# Mutating a minibinder against an ASCH domain-containing protein

The target is an ASCH domain-containing protein.

Target sequence: MNEIFFPSQYKKALVTGAKNTTIRIGNERGKYAIGKTYSAKSYTGRDWNLRVKILKITQTTLGGLLQYGIPKRSIETIQKKENIALNEKVELVRFETQSS

Starting binder: MTLEEVEEEIIELAIRLAQELREKLKDEDEFEVEIFVTKEVDGELITFDLYHVYKDGKLLVEITGIDADGNYIDFYVLIEVGPDDAKILSVPQ

In silico complex, binder last:
């Protein structure tokens, strides 16, 4: 069973299904497979007993995320935090949270 | 204080506490210690959760911030702490 990691602040949104995408950049691209289920954990290893199934992976650029409904402010935040250009390759990963 | 000033202070504190914990618990193969620190950020009280985990020879600190209503603020830092250094890790959105 493979793991997928999220910042702890997303736990509630993941559990409710309000967060069903993640944007993966750099070495985090290519880690996930469509149709596969992963155990969602915090980066410190907190086990939320939460599983996510990958539904779709879209290859695009940071700027291209706008065409997939990602708000411009969110794109700008990522650009600043990661210090990357709008033409940087990214993966938009869509998943569903598995009910217990 | 501004969020930027508080951020720098909290990161320095988290690193110092991590190194102190590792020394005090040097005989432990693993540990997990959660420390809460409340600071005023632009007139609002924010509680920072400094979550220290030592496992598999690696010491990590995850820092989140919670406002008075119990909601996460837009603040997240992940740090890998060594004996003489520390580095802030990039995390995905």
């Amino acid at each position: 069973m493979n793991e997928i990691f999220f910042p702890s602040q997303y736990k509630k949104a993941l559990v409710t299904g309000a967060k069903n995408t993640t944007i993966r950049i750099g070495n985090e691209r290519g880690k996930y497979a469509i149709g596969k289920t992963y155990s969602a954990k915090s980066y410190t290893g907190r086990d939320w007993n939460l599983r996510v199934k990958i539904l779709k992976i879209t290859q695009t650029t940071l700027g291209g995320l706008l065409q997939y409904g990602i708000p411009k402010r969110s794109i700008e935040t990522i650009q600043k935090k990661e210090n990357i250009a709008l033409n940087e390759k990214v993966e938009l990963v869509r998943f569903e949270t598995q009910s217990s | 204080m501004t969020l930027e000033e508080v951020e720098e202070e909290i990161i320095e504190l988290a690193i110092r506490l991590a190194q102190e914990l590792r020394e005090k618990l040097k005989d432990e193969d693993e540990f997990e210690v959660e420390i809460f620190v409340t600071k005023e950020v632009d007139g609002e009280l924010i509680t920072f959760d400094l979550y220290h985990v030592y496992k598999d020879g690696k010491l990590l600190v995850e820092i989140t911030g919670i406002d008075a209503d119990g909601n996460y603020i837009d603040f997240y830092v992940l740090i890998e702490v060594g004996p003489d250094d520390a580095k802030i890790l990039s995390v995905p959105q």

Every structure and effect described here comes from computational prediction, not measurement.

## The binder's strands and loops

With the starting design as the parent, is L60M/E62L predicted to be beneficial, detrimental or neutral? Strongly detrimental. On the binder's third strand, E62 hydrogen-bonds to the side chain and backbone of target S8 and rests against T44, while L60 only grazes target Y43 and T44. The variant has no reliable placement. Leucine cannot make those hydrogen bonds, a plausible cause, though L60M may contribute.

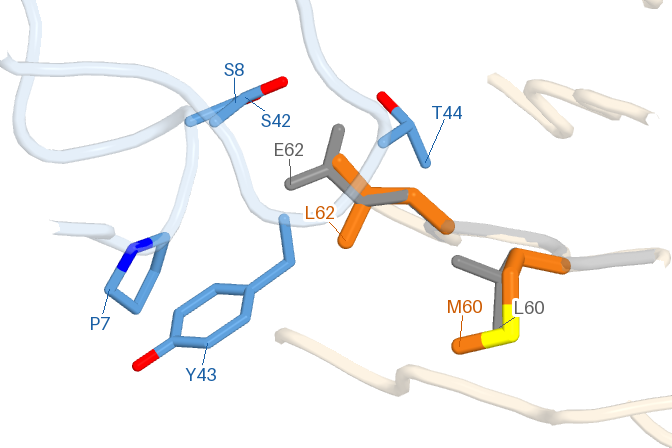
E62L/L60M laid onto the parent's pose, with old side chains gray, new ones orange, and target residues, including S8, Y43 and T44, blue. These views use one predicted model apiece and draw its polar contacts as dashes; a bond that most other predictions lack is treated as absent in the text.

True or false: F75H/Y76F and the parent are predicted to bind about equally? False; the variant fares far worse. Binder loop residue Y76 lies against target P7 and Q9, while F75 just brushes Q9. The variant's position is uncertain, so its contacts cannot show which mutation matters.

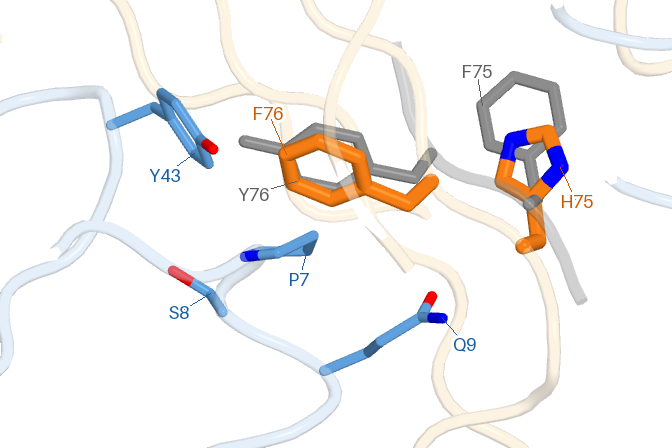
Y76F/F75H beside target P7, S8, Q9 and Y43.

Does E34Y/Q93Y improve or worsen predicted binding? Neither; it looks neutral. On the first strand, Y34 replaces a salt bridge to target R46 with a hydrogen bond and packing. At the binder's C-terminus, Y93 gives up a hydrogen bond to target Y10 but bonds to E82 and the I23 backbone. Gains and losses may cancel.

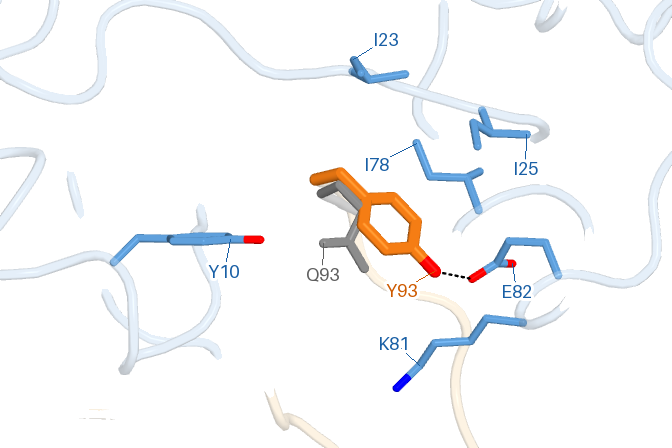
Q93Y among target Y10, I23, I78 and E82.

Which label fits the predicted effect of Y76R: beneficial, detrimental or neutral? Detrimental, by a wide margin. A flexible, charged side chain replaces the ring lying on target P7 and Q9, and no dependable complex emerges. Aromatic rings stack well on proline, which may be what arginine fails to replace.

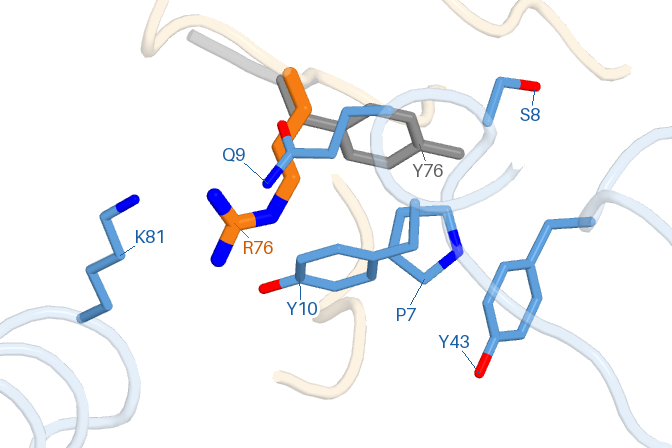
Y76R near target P7, Q9 and K81.

Is it true that L78E leaves predicted binding about the same? No, it becomes far worse. L78, on the fourth strand, sits against target Y43, and the variant cannot be placed with confidence. A carboxylate is probably a poor substitute for a hydrophobic group beside that ring.

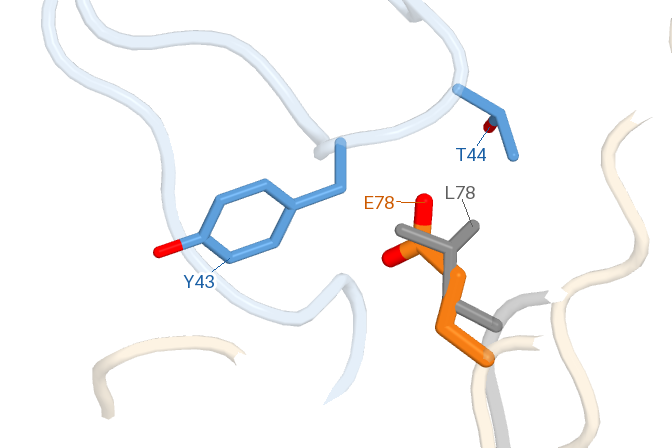
L78E beside target Y43 and T44.

Does V53T/E62W strengthen or weaken modelled binding? It weakens it greatly. Both parent residues touch target T44, and E62 also bonds to S8. The variant's pose is unreliable. Lost hydrogen bonds, tryptophan's bulk or added polarity on the second strand could each be responsible.

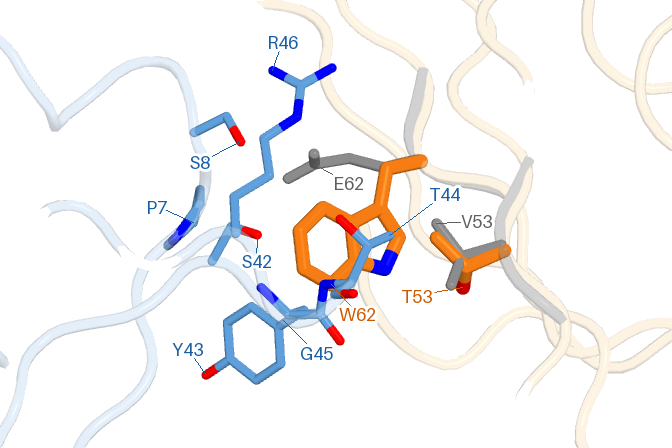
E62W/V53T laid onto the parent's pose near target S8 and T44.

Should we expect F75T/L78S to be beneficial, detrimental or neutral? The prediction is strongly detrimental. Small polar groups replace hydrophobic ones near target Q9 and Y43, leaving no trustworthy pose. As with L78E, losing leucine against Y43 is a likely factor, although F75T is not tested separately.

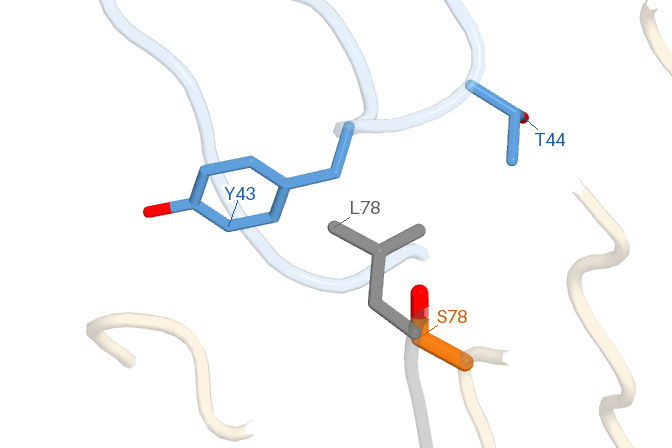
L78S beside target Y43 and T44.

True or false: Y76M matches the parent in predicted binding? False; it is worse, though less severely than Y76R. Its placement is again uncertain. Methionine may preserve some of the hydrophobic character that suits target P7, without offering a flat ring.

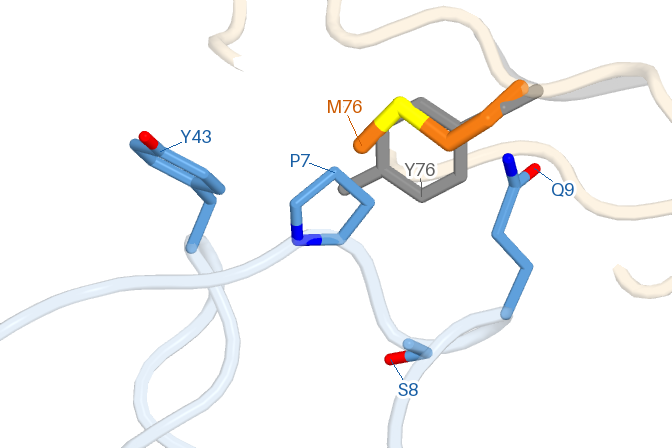
Y76M near target P7, S8 and Q9.

Does E62I/Y76H help or hurt computed binding? It hurts badly. The pair removes the carboxylate bonded to target S8 and puts a smaller, more polar ring where tyrosine meets P7 and Q9. No convincing complex forms, and either change could explain that.

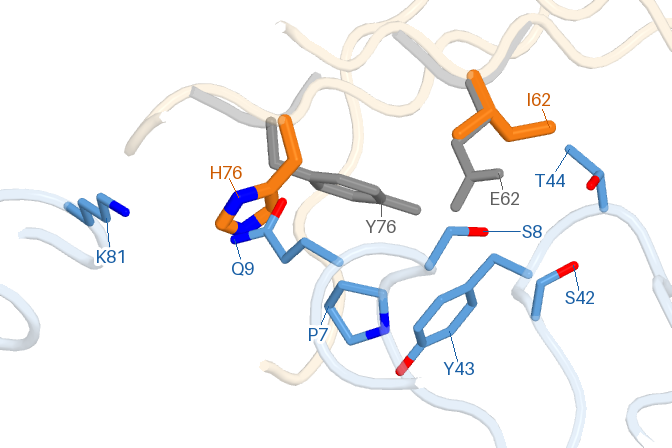
Y76H/E62I laid onto the parent's pose near target P7, S8, Q9 and T44.

Is F75D/L78V beneficial, detrimental or neutral in the prediction? Heavily detrimental. The binder again lacks a well-defined position. Valine is hydrophobic but may be too short to reach target Y43, or the new charge at binder position 75 may unsettle its loop.

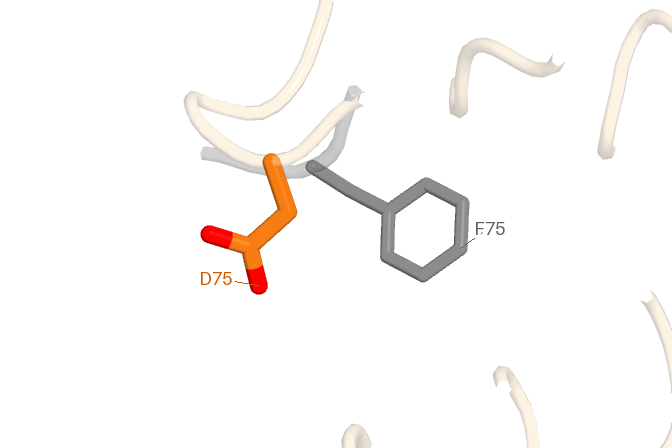
F75D laid onto the parent's pose, with no target residue close enough to draw.

## Near target S8, Q9 and R46

The parent is still the starting design. Is it true that T64I is predicted to bind about as well? Yes, about equally. T64, on the third strand, has no lasting contact with the target, and isoleucine only skims S8 and Q9, apparently too lightly to matter.

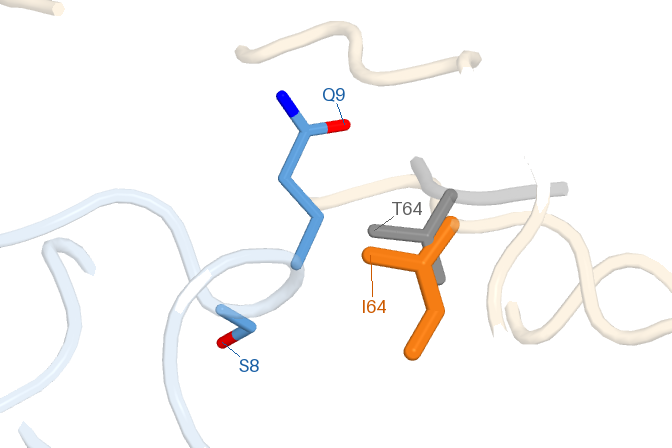
T64I beside target S8 and Q9.

Does E34G improve or worsen modelled binding? Neither. Glycine loses the salt bridge to target R46 and makes no steady contact in its place. The bridge therefore seems dispensable here, perhaps because water competes well for both charges.

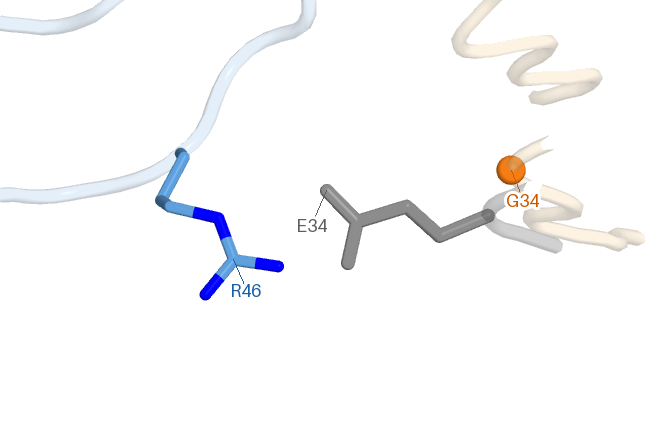
E34G beside target R46.

## The C-terminal tail and other contacts

How would you classify the predicted effect of I46Y/Q93Y: beneficial, detrimental or neutral? Neutral. Binder position 46, on the second strand, engages the target with neither residue. Y93 again trades the bond to target Y10 for contacts with I23, I25 and E82, and the extra contacts bring no evident gain.

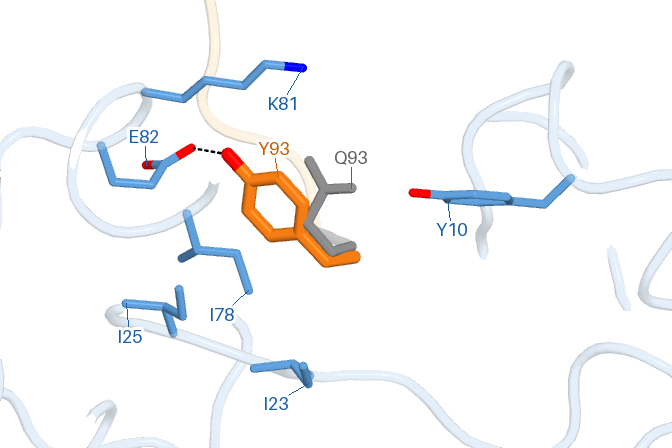
Q93Y among target Y10, I23, I25 and E82.

True or false: P92E/Q93F and the parent have similar predicted binding? True. E92 keeps proline's contact with target R24, reaches E28, and swaps packing against Y43 for a hydrogen bond from its own backbone. F93 lies against target Y10, I78 and K81 but cannot hydrogen-bond to Y10 as glutamine does. The tail appears tolerant of varied chemistry.

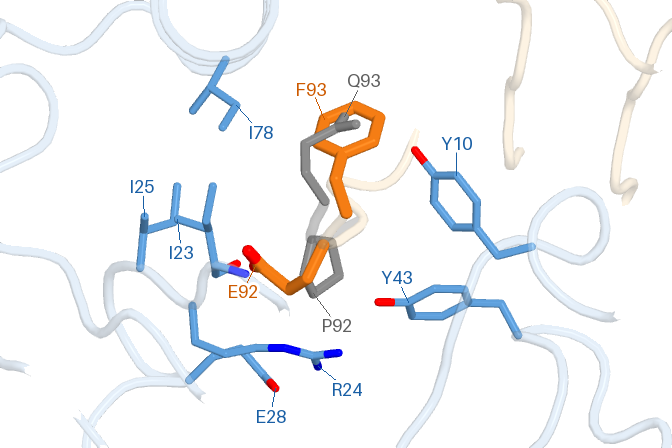
Q93F/P92E near target Y10, R24, E28, Y43 and I78.

Does P92A raise or lower predicted affinity? It raises it greatly, and this variant becomes the parent. Alanine stays against target R24 and makes a backbone hydrogen bond to Y43, while binder L60 settles onto target T44. Removing proline frees a backbone NH and relaxes the chain, which may help. Yet E92 makes that bond too, so alanine's small size may matter, or Q93F may mask a gain in the previous trial.

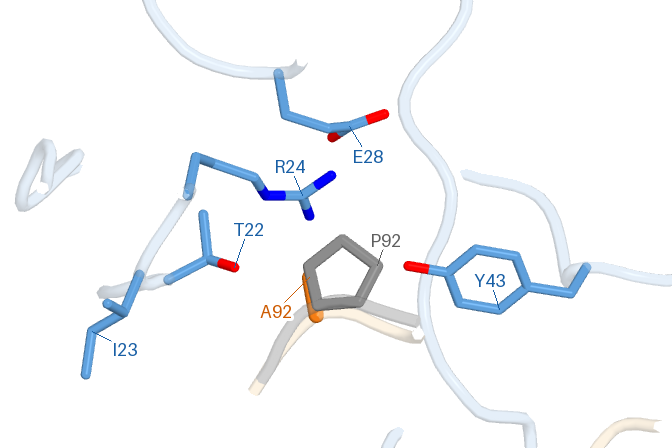
P92A beside target R24, E28 and Y43.

On this parent, is Y76F/Q93M predicted to be beneficial, detrimental or neutral? Detrimental. F76 keeps target P7 but exchanges Q9 for S8 and Y43, and binder E62 loses its bond to the S8 backbone. M93 gains contacts with target I23, S74 and T77 but drops the bonds to Y10 and K19. A role for the Y76 hydroxyl would fit earlier trials, though neither mutation is isolated.

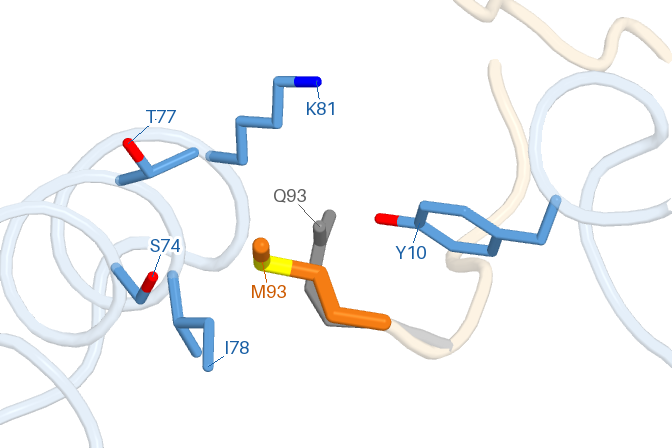
Q93M among target Y10, S74, T77 and I78.

Is it true that Y51E/Q93H and the parent are expected to bind about equally? No; the variant is predicted to bind better and becomes the parent. On the second strand, Y51 simply rests on target T44 and R46, whereas E51 adds a hydrogen bond to T44 and a salt bridge to R46. H93 loses the bond to target Y10 but bonds to E82 and the I23 backbone. Binder E32 and D74 also gain salt bridges to target R46 and K81, respectively. Better polar pairing may explain the gain, but the credit belongs to the pair.

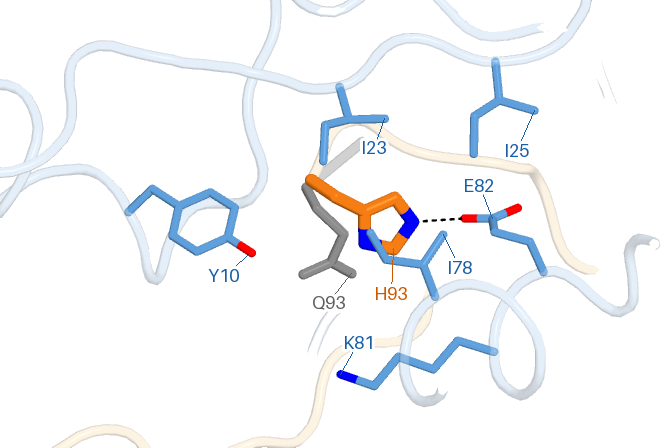
Q93H among target I23, I78, K81 and E82.

## Facing the target's T44 loop

Does E32R/I66K improve or worsen predicted binding? It improves it, and both mutations are kept. On the first strand, R32 gives up the salt bridge to target R46, lies against that residue despite their like charges, and hydrogen-bonds to the side chain and backbone of T44. Those bonds may outweigh the repulsion. K66, on the third strand, has no stable target contact, but an indirect contribution remains possible.

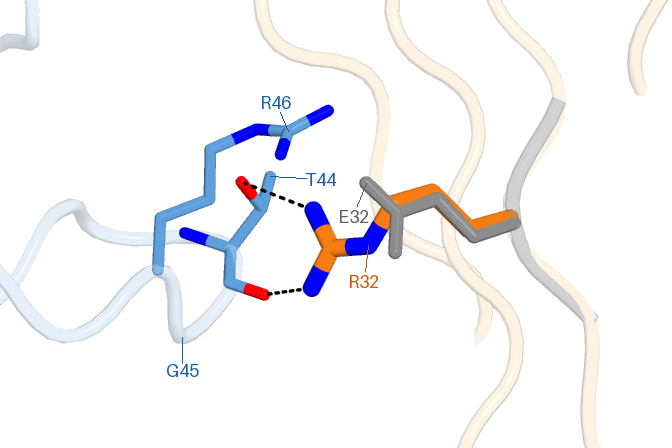
E32R beside target T44, G45 and R46.

## What this target wants

The best design carries E32R/Y51E/I66K/P92A/Q93H and is predicted to bind far better than the start, with a confidently modelled interface.

Final binder: MTLEEVEEEIIELAIRLAQELREKLKDEDEFRVEIFVTKEVDGELITFDLEHVYKDGKLLVEITGKDADGNYIDFYVLIEVGPDDAKILSVAH

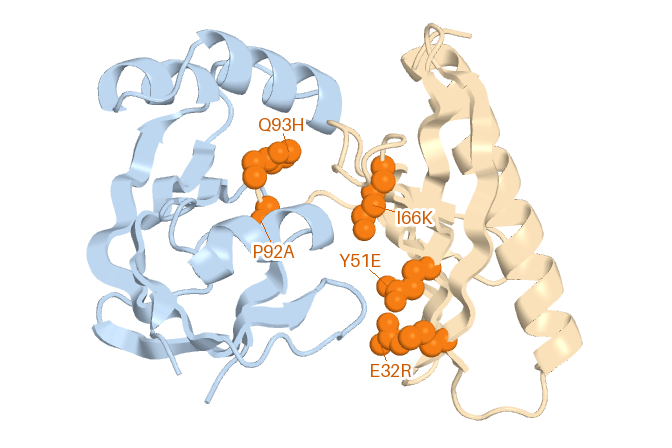
The final complex, with the target pale blue, the binder pale orange and mutated side chains as orange spheres.

The predictions favor keeping binder Y76 against target P7 and Q9, and hydrophobic L78 against target Y43. They also favor E62 as a hydrogen-bond acceptor for target S8, although that evidence comes only from paired mutations. In the tail, alanine at 92 gives the clearest single gain. H93 facing target E82, and E51 and R32 bonding to target T44, are each favored as part of a pair.

Binder positions 34, 46 and 64 tolerate the substitutions tried. The changes to avoid, on these predictions, are replacing Y76, putting a charge at 78, and probably shortening L78 or making position 62 hydrophobic.